Editing a minibinder against acetoacetate decarboxylase

The target was bacterial acetoacetate decarboxylase.

Target sequence: MHASPWIHRSFTAPFTTTGRSALVPPPPWHYAGWLLNVAFRFDAAAAAALVPPAAGQATGRGCVHFADWQATTDGHELLDPVMAQYRETIVVLELERPDGSRCMYCPAIWVDQDISMLRGLLQGWPKKMGSTWLTRSLPLDHPAAAPCRAGSRLGASLAVKDRRVLEARATLTGRPGLPLGFLAQPTIGAVGWPDLRQPRQLPEITLLRADIQGRVGGDWFDAEATLHLLPHPAEDIGLLGELSAEQASAGWLGITVTGALDV

Starting binder: SSSSRRRDEAWDRFMELAERIRRDGVTDRALTEFQDAFREFFRALADEMDEDPSDQDELRRQAREAERIFYDIMFNGNGGDDDDDRRRR

Predicted structure:
């Protein structure tokens, strides 16, 4: 009698020979969503605690994205929306890279779904759990619809452990808007994992860039917005201080993540 | 008008950079210049819409076309990506 070798098929834990239990399947990961984006200014020196120097120097510009996503690998998750749907708040800061080019860096990001959280941690999005809400825009002539036209009002918020961290309010202007933040620039982030066999040793970090492809979308709709950052005992994003809202936009898009690239 | 001239000049620069990237391939510096041209086009377009708020259908169509070209170059692999010749360190 002889035993066959045990060969697992899991991209992530749990590891099984079927791979069905894996929390995250391999890419490509397809996303479609509705976003409210608020560009802001902040004191560039305030980013010193949040941005590793190897990534670059903060320019004093950033963006908050509030997103209502649905994600799929091969379409099957769309038949079971609890596997596909999640909401997300993304903070990105613009950097000037050592070579003089510009990019975004993500120091903070929150989701309300475990699959999305692990996907992000694999590619340099430092995801934590948080509760994001934003006004949906429905293509209806109705008082509850907030259609994409001048005067429509959109709100958004992030709460972490039952305390608000970010609040935004926006009014659509009727002008074409811009893709802002990570929608318009490559984004880098830091990945690092502790080794509990060395329980006191902090991880080394590596900078990665998500390999985002396959962008499709409709129009962006310009907005005037306010943005408020609230103190929270477990969130270093508060070190940025007061955020001064600039341009804002809302719209739908689809993107695909195929992997990650060295920075 | 001066806003219309500014928009036309910004559009021409945007299109020139897009064509250069398609022809010569992508670099991080070329993408930064392209992003700046895209933003300048939208600033000029917005100024023109504020200056003359009447019939804006042509401006909206041009904005949609600019966005389509922008994302084709930045994210969809149509920007002359020449990965075999470019390495990151």
């Amino acid at each position: 009698m002889h035993a066959s070798p045990w060969i697992h098929r899991s991209f992530t834990a749990p590891f099984t020979t079927t791979g069905r239990s894996a929390l995250v399947p391999p890419p490509p990961w397809h996303y479609a969503g509705w976003l409210l984006n608020v560009a802001f200014r902040f004191d560039a020196a305030a980013a010193a605690a949040l941005v590793p120097p190897a990534a670059g120097q903060a320019t004093g510009r950033g963006c908050v994205h509030f997103a209502d996503w649905q994600a799929t690998t091969d379409g099957h998750e769309l038949l079971d929306p609890v596997m596909a749907q999640y909401r997300e708040t993304i903070v990105v800061l613009e950097l000037e890279r050592p070579d003089g080019s510009r990019c975004m860096y993500c120091p903070a990001i929150w989701v309300d779904q475990d699959i999305s959280m692990l996907r992000g941690l694999l590619q340099g999005w430092p995801k934590k759990m948080g509760s994001t809400w934003l006004t949906r825009s429905l293509p209806l002539d109705h008082p509850a619809a907030a259609p994409c036209r001048a005067g429509s009002r959109l709100g958004a918020s992030l709460a972490v452990k039952d305390r608000r961290v970010l609040e935004a309010r926006a009014t659509l202007t009727g002008r074409p808007g811009l893709p802002l933040g990570f929608l318009a620039q490559p984004t880098i982030g830091a990945v690092g994992w502790p080794d509990l066999r060395q329980p006191r040793q902090l991880p080394e970090i590596t900078l990665l860039r998500a390999d985002i492809q396959g962008r499709v979308g409709g129009d962006w709709f310009d907005a005037e917005a306010t943005l408020h950052l609230l103190p929270h005992p477990a969130e270093d994003i508060g070190l940025l201080g007061e955020l001064s809202a600039e341009q804002a936009s809302a719209g739908w898009l689809g993107i695909t993540v195929t992997g990650a690239l060295d920075v | 008008s001066s806003s219309s001239r500014r928009r036309d000049e910004a559009w021409d620069r945007f299109m020139e950079l897009a064509e250069r990237i398609r022809r010569d391939g992508v670099t991080d510096r070329a993408l930064t210049e392209f992003q700046d041209a895209f933003r300048e086009f939208f600033r000029a377009l917005a100024d023109e819409m504020d200056e003359d708020p009447s019939d804006q259908d042509e401006l909206r169509r041009q904005a949609r076309e600019a966005e389509r070209i922008f994302y084709d170059i930045m994210f969809n692999g149509n920007g002359g990506d020449d990965d075999d010749d470019r390495r990151r360190r």

All structures and binding outcomes here came from computational prediction, and none was measured.

Following F42I+Y71I, the complex showed a large gain in predicted binding. Both edits replaced an aromatic ring with a smaller, branched side chain. On binder helix 2, I42 kept target L178 but let go of G177. On helix 3, I71 retained only target R215, giving up the tyrosine's packing on P179 and L183 and its backbone hydrogen bond to L183. The binder shifted, bringing its R39 against target L178 and its A46 against R175 and P176, so less bulk may have allowed a better seating. This mutant became the parent.

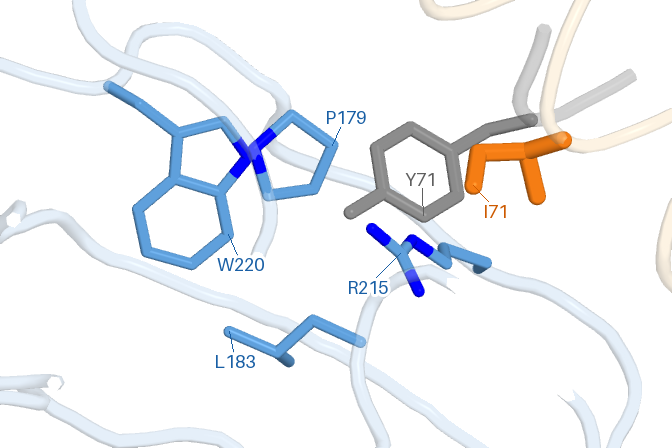
Y71I near target P179, L183, R215 and W220, with the old side chain gray, the new one orange and target residues blue. Dashes in these pictures mark polar contacts in a single prediction; the text counts only contacts that most of the models share.

With R39E+A46N+E67Y+F75W, predicted binding improved as the pose shifted again. On helix 2, E39 formed a salt bridge with target R61, and N46 hydrogen-bonded to the backbone of target P176. On helix 3, Y67 gave up the glutamate's salt bridge to target R215 but packed on D219 and W220 and hydrogen-bonded to the G177 and W220 backbones. W75 kept the phenylalanine's packing along target L183 to P186, adding R215 and a hydrogen bond to the L183 backbone. Exposed backbone plausibly suited these hydrogen-bonding side chains, though no single edit could be credited. All four were carried forward.

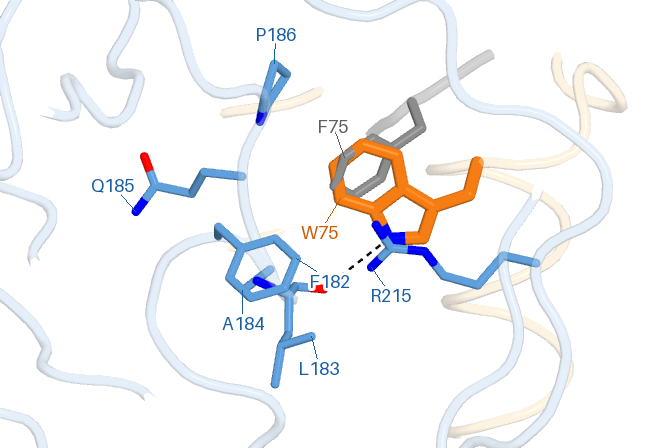
F75W beside target F182 to P186 and R215.

The I42F+D50E+Y67F+W75F mutant was predicted to bind far less avidly than the parent and was dropped. Binder F42 touched more of the target, spanning P176 to L178, but the longer E50 lost the aspartate's salt bridge to target R175. Binder F67 and F75 still packed on the target, yet neither ring carried a polar group, and the backbone hydrogen bonds from both positions disappeared. Those losses, the restored bulk at 42, or both could have been responsible.

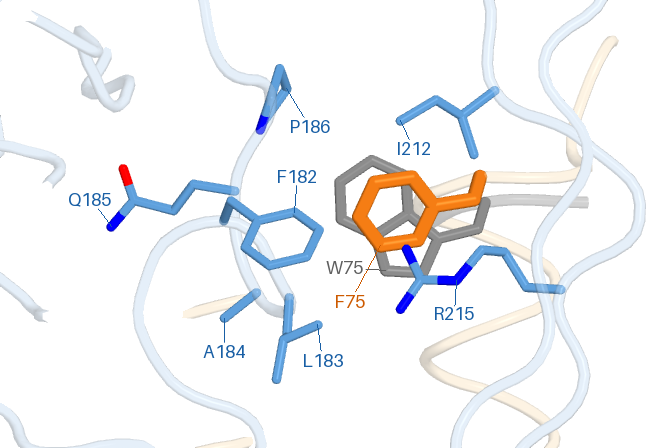
W75F among target F182 to P186, I212 and R215.

Following T32Y+F38W+F70L+W75S, modelled binding was severely impaired, and the parent stayed. The mutant could not be placed reliably on the target, so only the old contacts were informative. Binder T32 had engaged target R102, F38 had lain against L178 and P179, F70 against P179 and A184, and W75 along L183 to P186. Enlarging two side chains on helix 2 while shrinking two on helix 3 may have spoiled the fit from both sides.

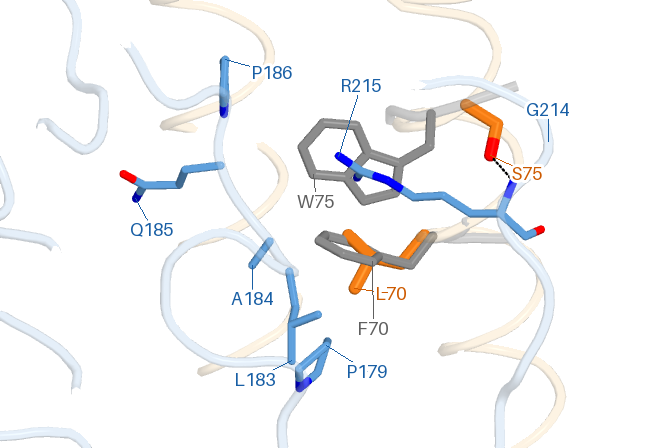
W75S and F70L with target P179, L183 to P186, G214 and R215.

With F38H+A63V+Y67F+R89L, predicted binding weakened sharply, and the edits were discarded. The more polar binder H38 held target P179 but lost L178. F67 still packed around target W220, again without the tyrosine's hydrogen bonds. V63 touched target P176 as the alanine had, and the binder's terminal residue 89 had little contact in either form. The changes at 38 and 67 therefore seemed the likelier causes.

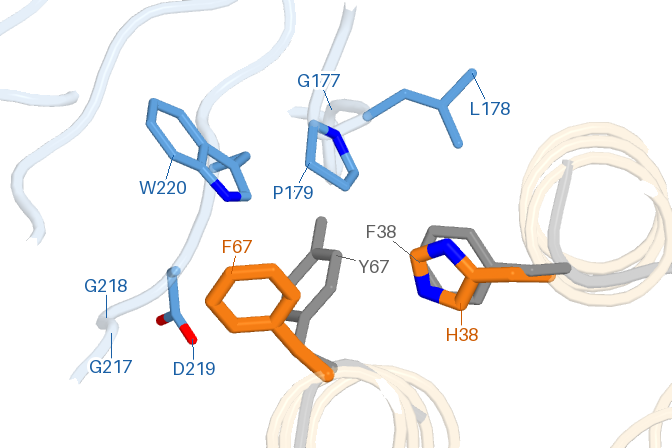
Y67F and F38H near target G177 to P179 and G217 to W220.

The I71D+M74F mutant was expected to bind more avidly than the parent and replaced it. Binder I71 had simply packed against target R215 and G217, whereas D71 both packed on the arginine and paired with its charge. Next along helix 3, M74 had only grazed target A184 and P186. F74 covered A184 to P186, taking over that surface from binder W75, which now reached target I212. Either the salt bridge or the redistributed packing could have supplied the gain.

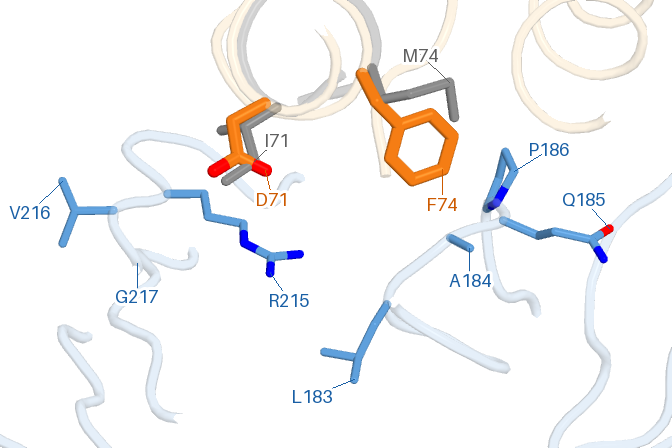
I71D and M74F beside target L183 to P186 and R215 to G217.

Following T32N+Q35Y, the complex showed improved binding in the model, and both helix 2 edits were kept. Binder N32 preserved the threonine's packing and hydrogen bond with target R102 and added a bond through its own backbone. Binder Q35 had rested only on target A184, while Y35 also packed on P179 and hydrogen-bonded to its backbone. Tyrosine plausibly suited this spot because it offered a flat face to the proline and a donor to an exposed carbonyl.

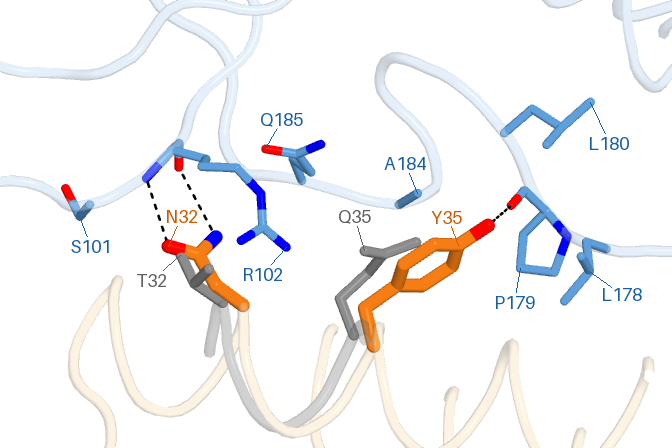
Q35Y and T32N near target S101, R102, L178 to L180, A184 and Q185.

With M49L+N76E, predicted binding held steady, so the parent was retained. Binder L49 packed on target P176 just as the methionine had, suggesting that either nonpolar side chain would serve. Binder position 76 made no lasting contact as asparagine or glutamate.

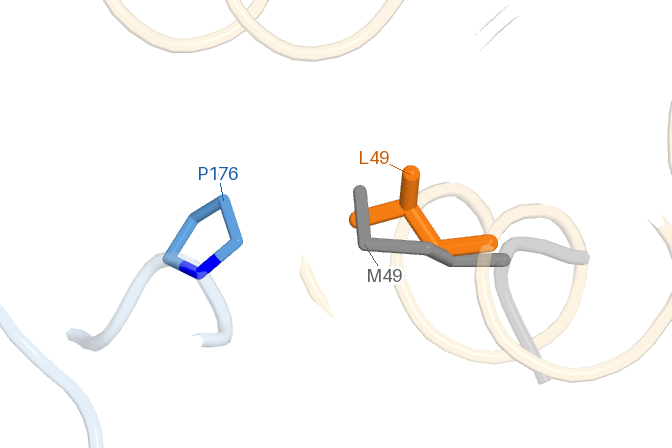
M49L next to target P176.

The R6K+N76E mutant was predicted to bind much as the parent did and was not adopted. Binder position 6, on helix 1, stayed clear of the target with either basic residue, and E76 only brushed target G214. Binder F74 slipped off target P186 at no evident cost.

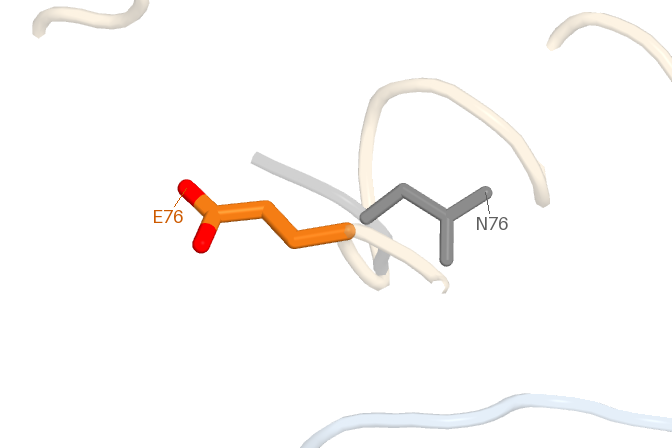
N76E, with no target residue close enough to be drawn.

Following N32T+N46L+Y67H+F74L, predicted binding fell steeply, leaving the parent in place. Binder T32 lacked the extra hydrogen bond to target R102, and L46 stayed on target R175, bonding to it through its own backbone, but lost the bond to P176. H67 kept the hydrogen bond to target G177 but not the one to W220, and L74 touched only target A184. These modest losses may have added up. Tyrosine 67 had now been replaced in three much weaker mutants, although never on its own.

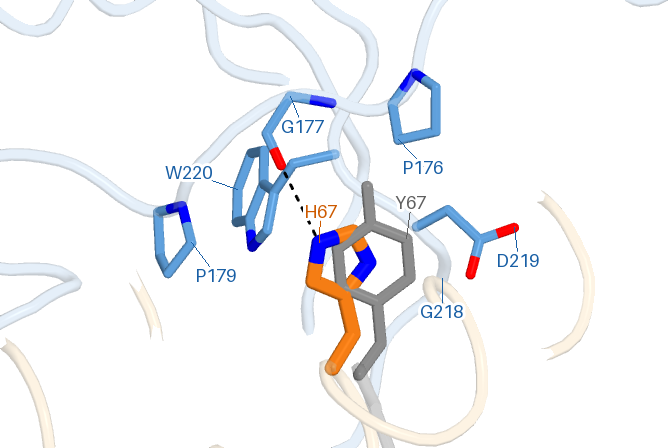
Y67H among target P176, G177, P179 and G218 to W220.

With V26P+N76E, modelled binding was essentially unchanged, and the parent remained. Neither binder position, 26 in a loop or 76 on helix 3, held on to the target before or after. Binder D28 gained contact with target P186 while binder R29 lost S101, a seemingly harmless rearrangement at the rim.

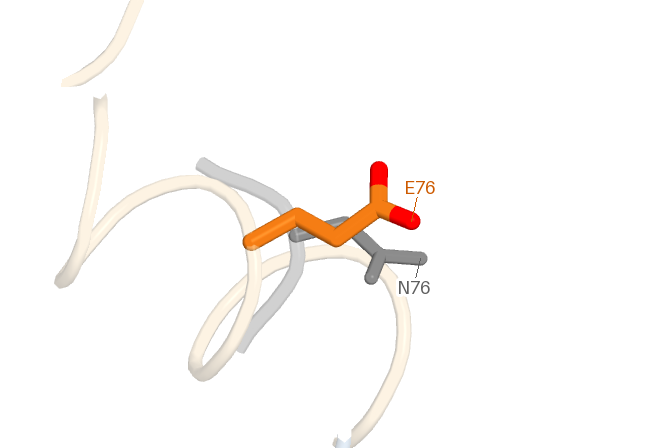
N76E, shown without target residues because none lay near enough.

The F74Y+W75F mutant was expected to bind about as well as the parent and was set aside. Binder Y74 lost target L183 but hydrogen-bonded to the Q185 backbone, while F75 matched the tryptophan's packing on target L183, I212 and R215. Phenylalanine thus appeared adequate at 75 in this setting, even though W75F had been part of an earlier, much weaker mutant.

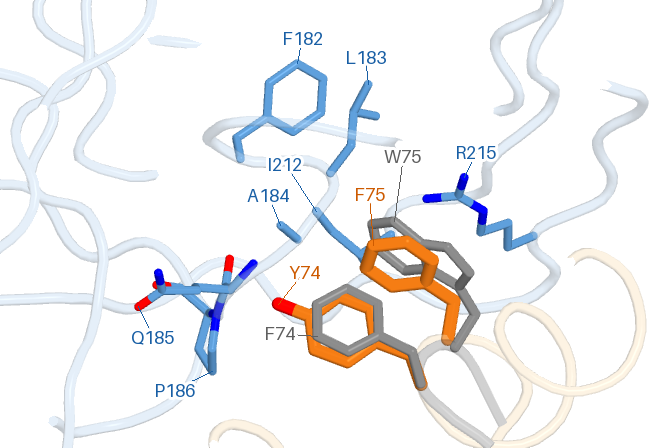
W75F and F74Y with target F182 to P186, I212 and R215.

Following R29K+F74M, the complex showed about the same predicted binding, and neither edit was kept. Binder K29 reproduced the arginine's hydrogen bond to the target D99 backbone and its packing on G100 and S101. Binder M74 gave up nearly all of the ring's contact with target L183 to P186, and the contacts did not explain why this cost so little. It hinted that D71 had mattered more than F74 when the two arrived together.

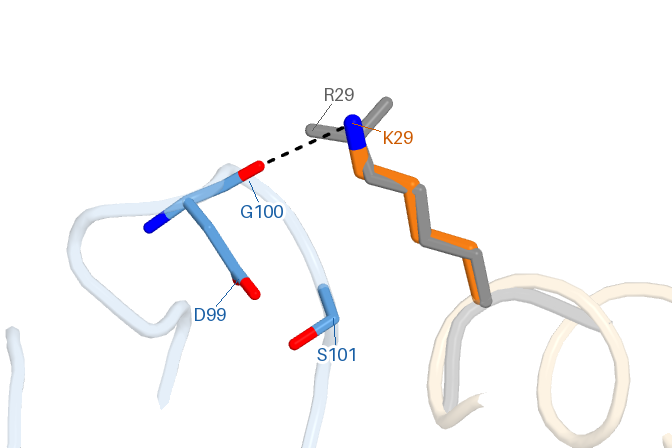
R29K beside target D99, G100 and S101.

With D28F+F74Y, predicted binding stayed level, and the parent stood. Binder F28 traded a salt bridge with target R209 for packing on R97, C103, P186, I188 and R209, while binder R29 lost its packing on target G100 and S101. Y74 again hydrogen-bonded to the target Q185 backbone. The new packing may merely have offset what was surrendered.

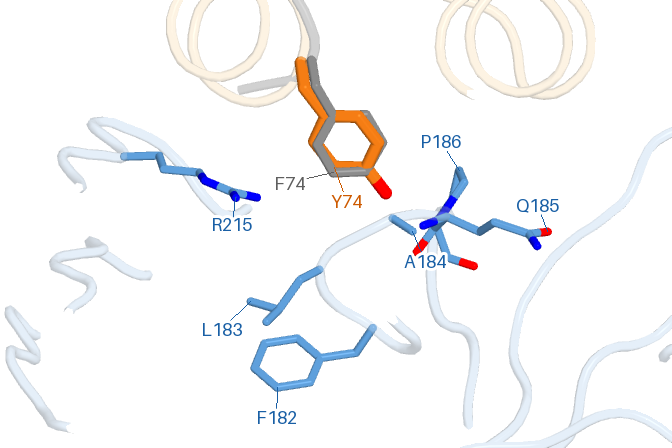
F74Y near target F182 to P186 and R215.

The best design overall was the parent established by T32N+Q35Y. Relative to the start it carried T32N+Q35Y+R39E+F42I+A46N+E67Y+Y71D+M74F+F75W, and it was predicted to bind far better, with a confidently modelled interface.

Final binder: SSSSRRRDEAWDRFMELAERIRRDGVTDRALNEFYDAFEEFIRALNDEMDEDPSDQDELRRQAREAYRIFDDIFWNGNGGDDDDDRRRR

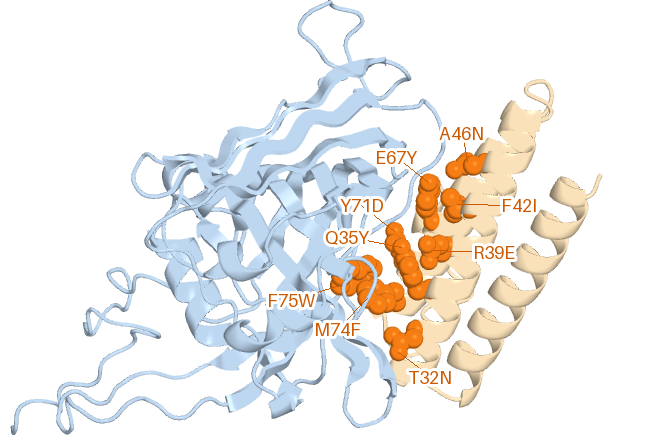
The final complex, with the target pale blue, the binder pale orange and side chains that differ from the start as orange spheres.

Taken together, the predictions favored binder helices 2 and 3 lying against the target loop from R175 to P186 and the stretch from I212 to W220. Nonpolar side chains suited target P176, L178 and P179: binder F38 and F70, a compact isoleucine at 42, and methionine or leucine at 49. Exposed target backbone was best met by side chains able to both pack and hydrogen-bond, namely binder N32, Y35, N46 and especially Y67. Aspartates at binder 36, 50 and 71 paired with target R102, R175 and R215, respectively. Binder 75 favored an aromatic ring against target L183 and I212, whereas 74 was more forgiving, and 6, 26 and 76 seemed to matter little.

The changes to avoid, all inferred from combined edits, were replacing binder Y67 or F38, restoring a ring at 42, breaking the D50 salt bridge and shrinking 75 to a small polar residue. More contact alone did not ensure better predicted binding.